# Mutating a nanobody against a Rhizobium AsnC family regulator

The target is an AsnC family transcriptional regulator from Rhizobium: MHPIFVQLQCAPGKTYEVADAVYQTELVSELYSTSGEYDLMLKVYIQEGQDIGKFINDNIANIPGIVRSLTTLTFKAF

The starting nanobody, numbered sequentially: QVQLVESGGGSVQPGESLRLSCQASGRPLKFFFMAWYRQAPGKQRELVARILINGTTKYGDSAWGRFTISRDNTRNTVYLQMTSLNVEDTAVYYCNGILMDDGVIRRSNVYWGRGTQVTVSS

Computed backbone of the complex, before any changes:
């Protein structure tokens, strides 16, 4: 299992609704409220070799209220 | 420290109403996404209703139009008002809380009550 981070920008007034919907997918280990360009940060564990783009598109990007997302891959923890 | 305790369950006849309560303790209710789930024998647990921190509500298909979820943050209590009950509503009803602690939700921040039985029979 290998962590990736996904940041979500939410439509105005929709951050709690998106947070709820994202957490209910049961795919997210931690969910953070953030400041700046993005409103939420998700920590998601994936299996080695998993198609990350398809995973995000199938499970996250279709949630109403998400304006854009940014996925940050990780390679190795220091 | 966080506990959720359901009450208000019981036996009623079809067409009657019942109000369930869920008392939260340990942390202020205003920091919780709250929900009611139910599970009938031999069936999967299903969503009945959710109420978000901002007061937005969502309902499961079986509850739509008949049930109302509400919260009273001053009493640290969430309610489920059930009307027009029928036999298919017989189940154990569970209170669920997801705590947003300092802007973070972790898997350890999910709490469940022990459930309260609702029985609808003629």

All structures and binding effects here are computed, not measured.

1. The first candidate, F33R, ranks far below the starting design. In the nanobody's CDR1, F33 rests against target Y16 and D20, while the arginine version cannot be placed on the target reliably. A positive charge might seem to suit D20, but losing the flat, nonpolar ring probably costs more.

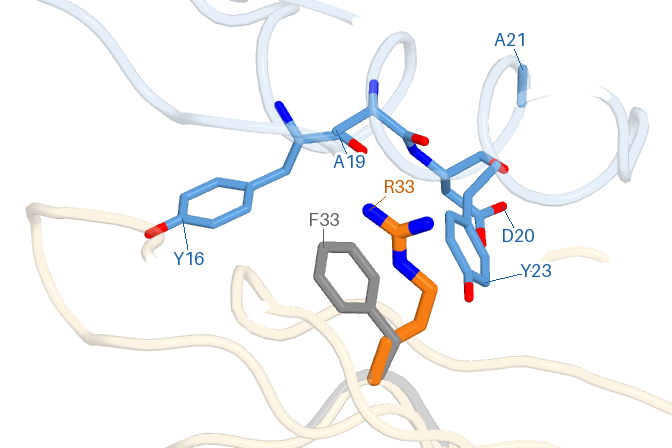
F33R overlaid on the earlier pose near target Y16, D20 and Y23, with the old side chain gray, the new one orange and target residues blue. Dashes in these pictures mark polar contacts in a single prediction; the text counts only contacts that most of the models share.

2. M100L, in CDR3, is a poorer predicted binder than the start. Methionine and leucine both just graze target Y16, so the local contacts explain little. Elsewhere, nanobody R50 loses its hydrogen bond to target Q24, which may contribute.

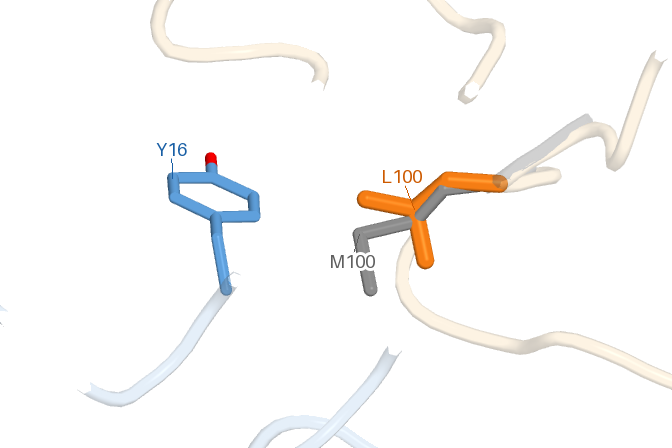
M100L beside target Y16.

3. N54M is strongly disfavored by the calculation. In CDR2, N54 lies against target Y16, and with methionine no dependable binding mode emerges. The longer side chain may fit poorly where a compact, polar one sat.

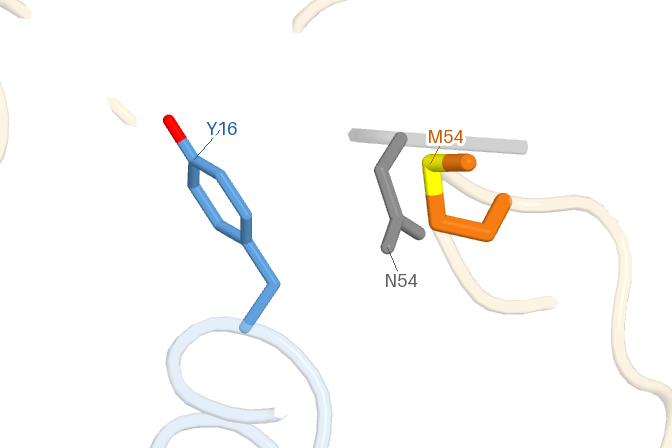
N54M beside target Y16.

4. V104W scores far below the start. This CDR3 valine touches target Y32, between two nanobody residues that form backbone hydrogen bonds with the target's strand. Tryptophan leaves the pose uncertain, perhaps because its bulk disturbs that pairing.

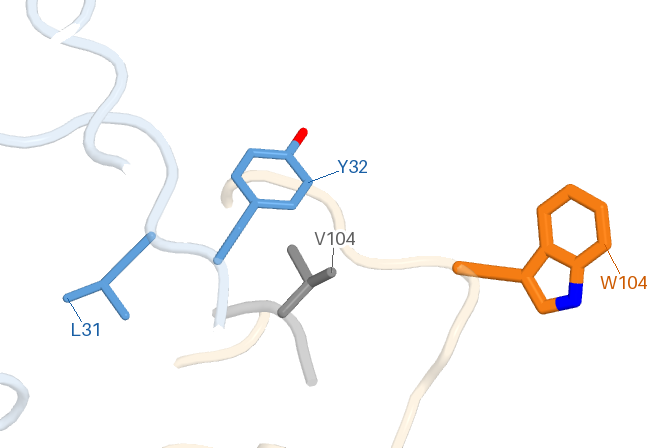
V104W overlaid on the earlier pose near target L31 and Y32.

5. T56V ranks better than the start and becomes the best design so far. This CDR2 position contacts target E17 both before and after. Valine keeps threonine's branched shape but replaces the hydroxyl with a methyl, which may sit better against the carbon portion of the glutamate.

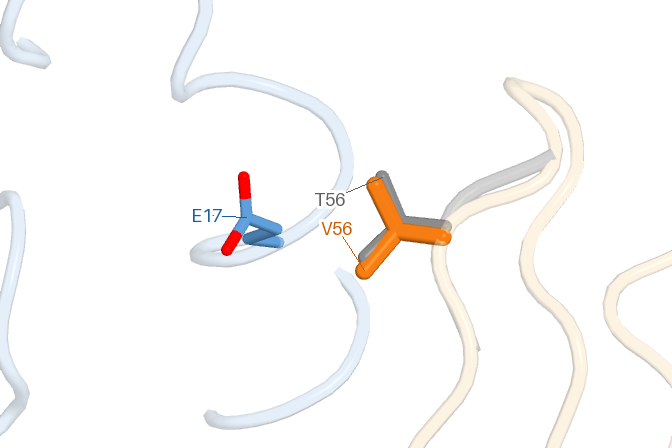
T56V beside target E17.

6. With R107W added to the T56V design, the candidate ranks much lower. The backbone of R107, in CDR3, hydrogen-bonds to target Y23, and the tryptophan variant has no convincing pose. That bond does not directly need arginine, so the side chain may matter for the loop's shape or fit.

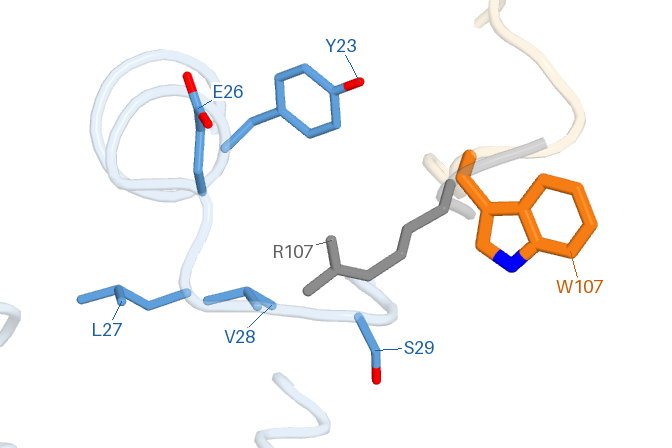
R107W near target Y23, E26 and V28.

7. F33L+L52V+R107H is a much poorer predicted binder than the best design so far. It shrinks F33, which contacts target Y16 and D20, shortens CDR2's L52, which contacts target E17 and D20, and replaces R107 beside target Y23. The complex cannot be modelled with confidence, and no single mutation can be blamed.

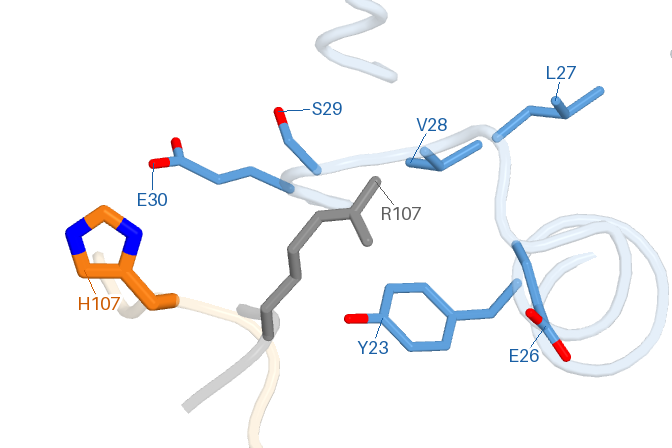
R107H overlaid on the earlier pose near target Y23, E26 and E30.

8. K30R+I98W+I105L also falls far below the T56V design in rank. Nanobody position 30 makes no lasting target contact with either residue. In CDR3, W98 touches target Y23 as isoleucine did, while L105 keeps its packing and backbone hydrogen bond with target L31 but loses Y23. Nanobody M100 and R107 gain contacts with target Y16 and E26, respectively. These mixed changes do not clearly explain so large a drop.

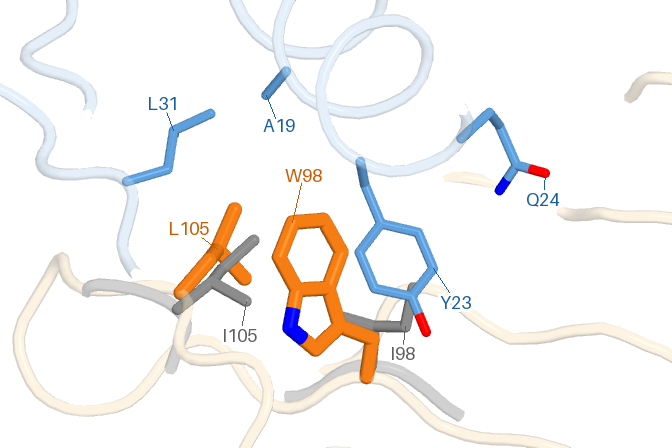
I105L and I98W near target Y23, Q24 and L31.

9. N54D ranks worse than the best design so far. Aspartate is about the size of asparagine and still lies against target Y16. Its negative charge is the likely problem, since the same target helix carries E17 and D20.

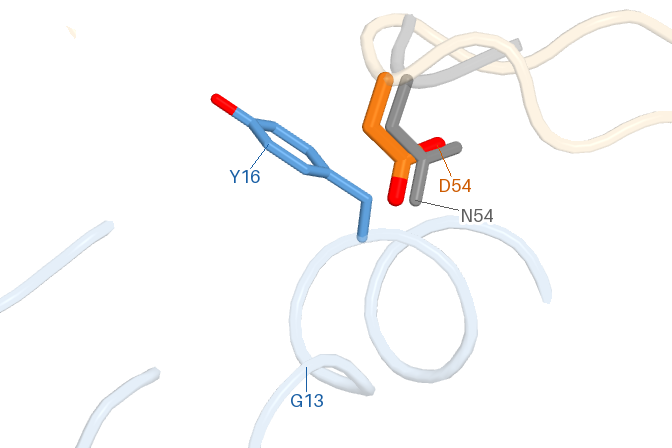
N54D near target G13 and Y16.

10. The calculation favors P28A+I105L+V110D, and all three mutations are carried forward alongside T56V. Position 28, in CDR1, has no persistent target contact either way. L105 preserves isoleucine's packing on target Y23 and L31 and its backbone bond to L31.

In CDR3, V110 only brushed target Y23, whereas D110 hydrogen-bonds to it. Nanobody R107 also gains packing on Y23 and a hydrogen bond to its backbone. A tighter network around this tyrosine is a plausible explanation, though the credit belongs to the three mutations together.

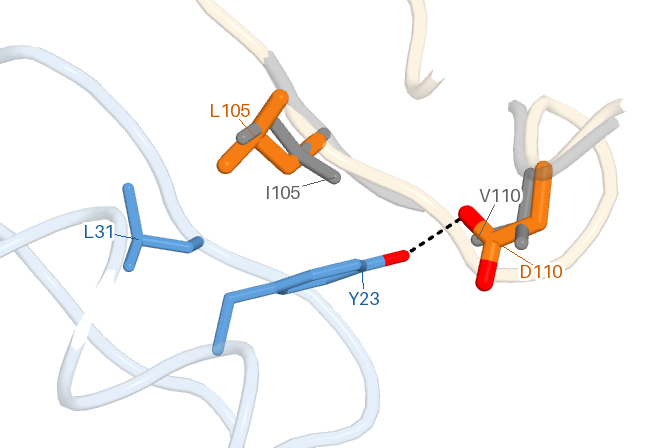
I105L and V110D near target Y23 and L31.

11. F33W scores well below this new best design. Tryptophan keeps the contacts with target Y16 and D20 and adds A19. However, nanobody L52 and V56 lose target E17, and nanobody G103 loses its backbone bond to target S33. The larger ring seems to gain a local contact by displacing other parts of the interface.

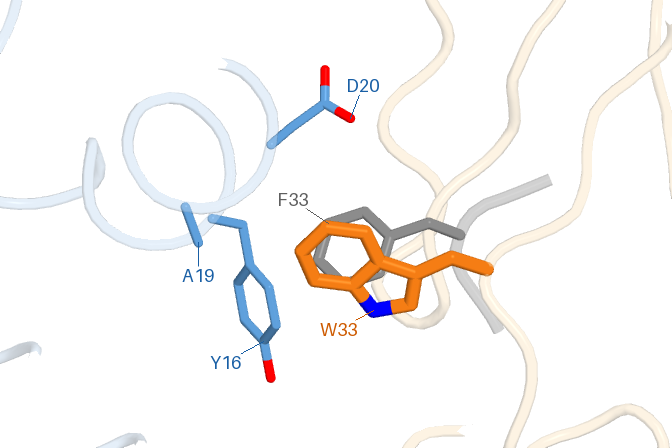
F33W against target Y16, A19 and D20.

12. A28P+F33Y+V56T is heavily disfavored by the calculation. Two of these mutations restore starting residues: P28 still has no regular target contact, and T56 still touches target E17. Y33 stays against target D20 but trades packing on Y16 for a hydrogen bond to its backbone, and nanobody R50 gains a hydrogen bond to target Q24. The added bonds evidently do not compensate, although the tyrosine's effect cannot be separated from the reversions.

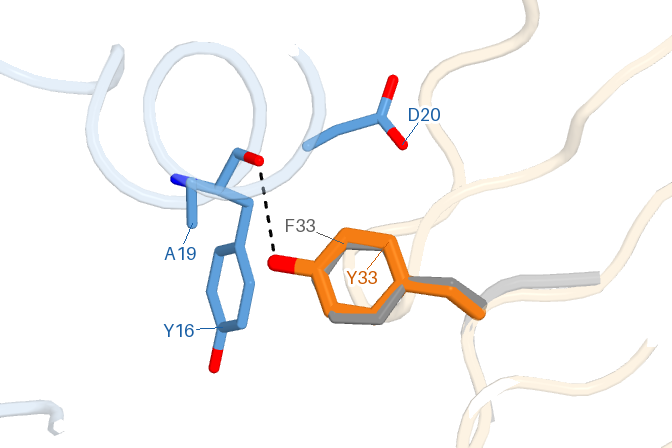
F33Y against target Y16, A19 and D20.

13. L105R ranks far lower than the best design so far. Leucine nestles against target Y23 and L31 while its backbone pairs with L31. Arginine yields no trustworthy pose, probably because a long, charged side chain is poorly suited to this hydrophobic patch.

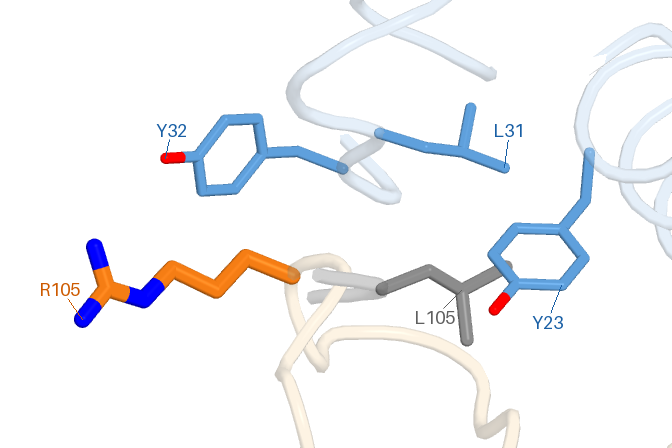
L105R near target Y23, L31 and Y32.

14. I98W on its own gives a better predicted binder and joins the best design so far. Isoleucine reached only target Y23, whereas the broad indole ring covers D20, Y23 and Q24. Nanobody R50 gains packing on D20 too, so fuller coverage of the helix is the likely benefit. The same mutation was part of candidate 8, which shows that a poor combination can contain a useful change.

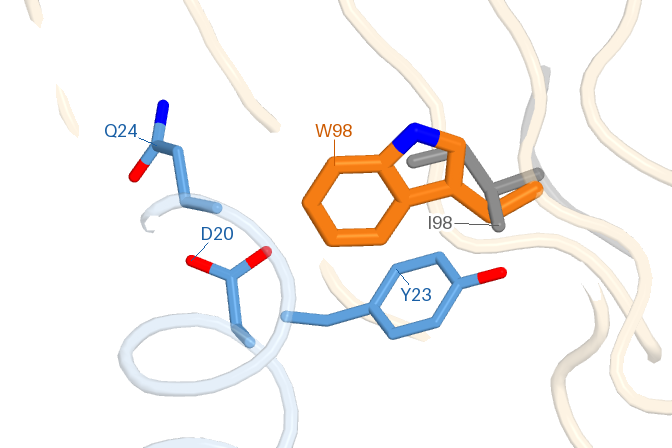
I98W against target D20, Y23 and Q24.

15. Adding N54W to that design makes it rank far worse. Asparagine's contact with target Y16 gives way to a complex with no well-defined pose. Two aromatic rings might be expected to stack, but the result with methionine also suggests that this position tolerates extra size badly.

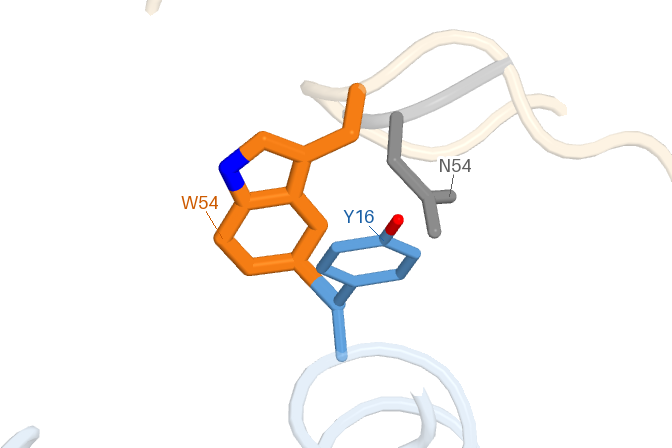
N54W beside target Y16.

16. N54D+W98I+R106S scores far below the best design so far. D54 still touches target Y16, while I98 keeps Y23 but gives up D20 and Q24. In CDR3, S106 retains the backbone bond to target Y23 but loses arginine's packing and salt bridge with target E30.

Elsewhere, nanobody R50 and L52 lose packing on target D20 and Y16, and R107 bonds to Y23 through its side chain instead of its backbone. D54 and I98 have each ranked lower in single comparisons, so the cost of R106S itself is unclear.

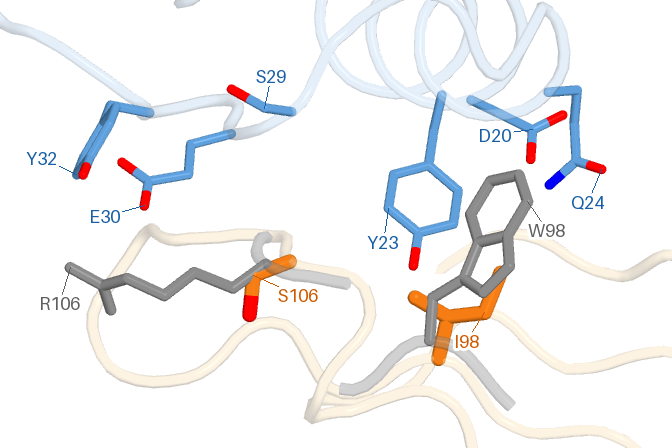
R106S and W98I near target D20, Y23, Q24 and E30.

17. D110N is a much poorer predicted binder than the best design so far. Aspartate hydrogen-bonds to target Y23, but the similarly sized asparagine holds no stable target contact, and nanobody R107 loses its bond to the Y23 backbone. The charged carboxylate is probably the better hydrogen-bond acceptor here and may also help position R107.

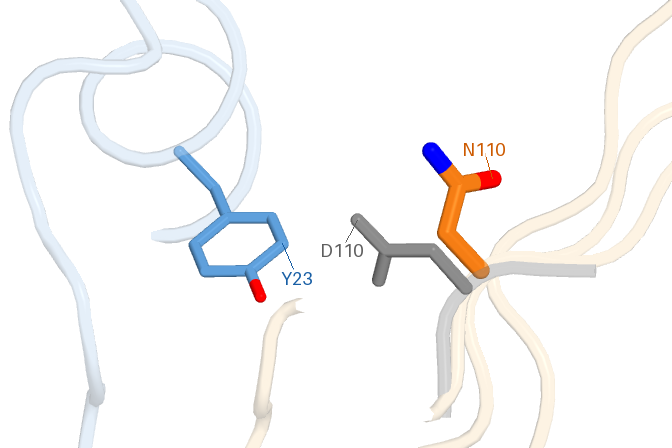
D110N beside target Y23.

The best design overall is candidate 14, which carries P28A+T56V+I98W+I105L+V110D. It ranks far above the start and has a confidently predicted interface.

Its sequence is: QVQLVESGGGSVQPGESLRLSCQASGRALKFFFMAWYRQAPGKQRELVARILINGVTKYGDSAWGRFTISRDNTRNTVYLQMTSLNVEDTAVYYCNGWLMDDGVLRRSNDYWGRGTQVTVSS

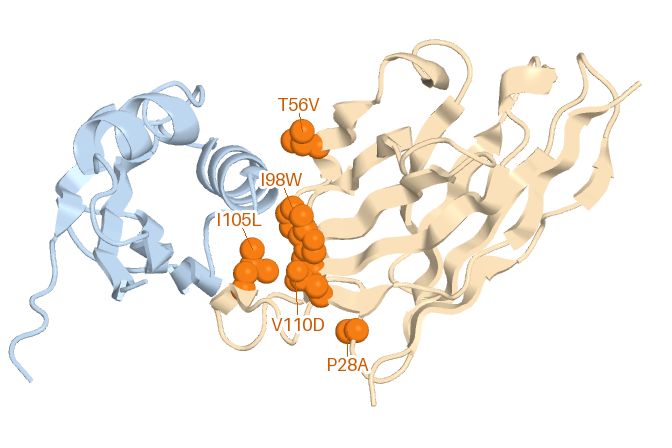
The whole final complex, with the target pale blue, the nanobody pale orange and side chains that differ from the start as orange spheres.

For this target, the predictions favor a binder that covers the helix from Y16 to Q24 and pairs with the strand at L31 and S33. Around target Y16, E17 and D20, they favor phenylalanine at nanobody position 33, compact, neutral asparagine at 54 and valine over threonine at 56. Nanobody L52 and I53 add packing there, and R50 and K58 form salt bridges with D20, though none of these four was mutated alone.

Around target Y23, the preferred nanobody residues are a broad tryptophan at 98, an aliphatic side chain at 105, arginine at 107 and a hydrogen-bonding aspartate at 110. Along the strand, nanobody G103 and L105 supply backbone bonds, a small valine at 104 meets target Y32, and R106 forms a salt bridge with target E30.

The calculation disfavors extra bulk at nanobody positions 33, 54 and 104, tryptophan at 107, leucine at 100, arginine at 33 or 105, a negative charge at 54, and neutralizing D110. New contacts appear to help most when the existing ones on both helix and strand stay in place.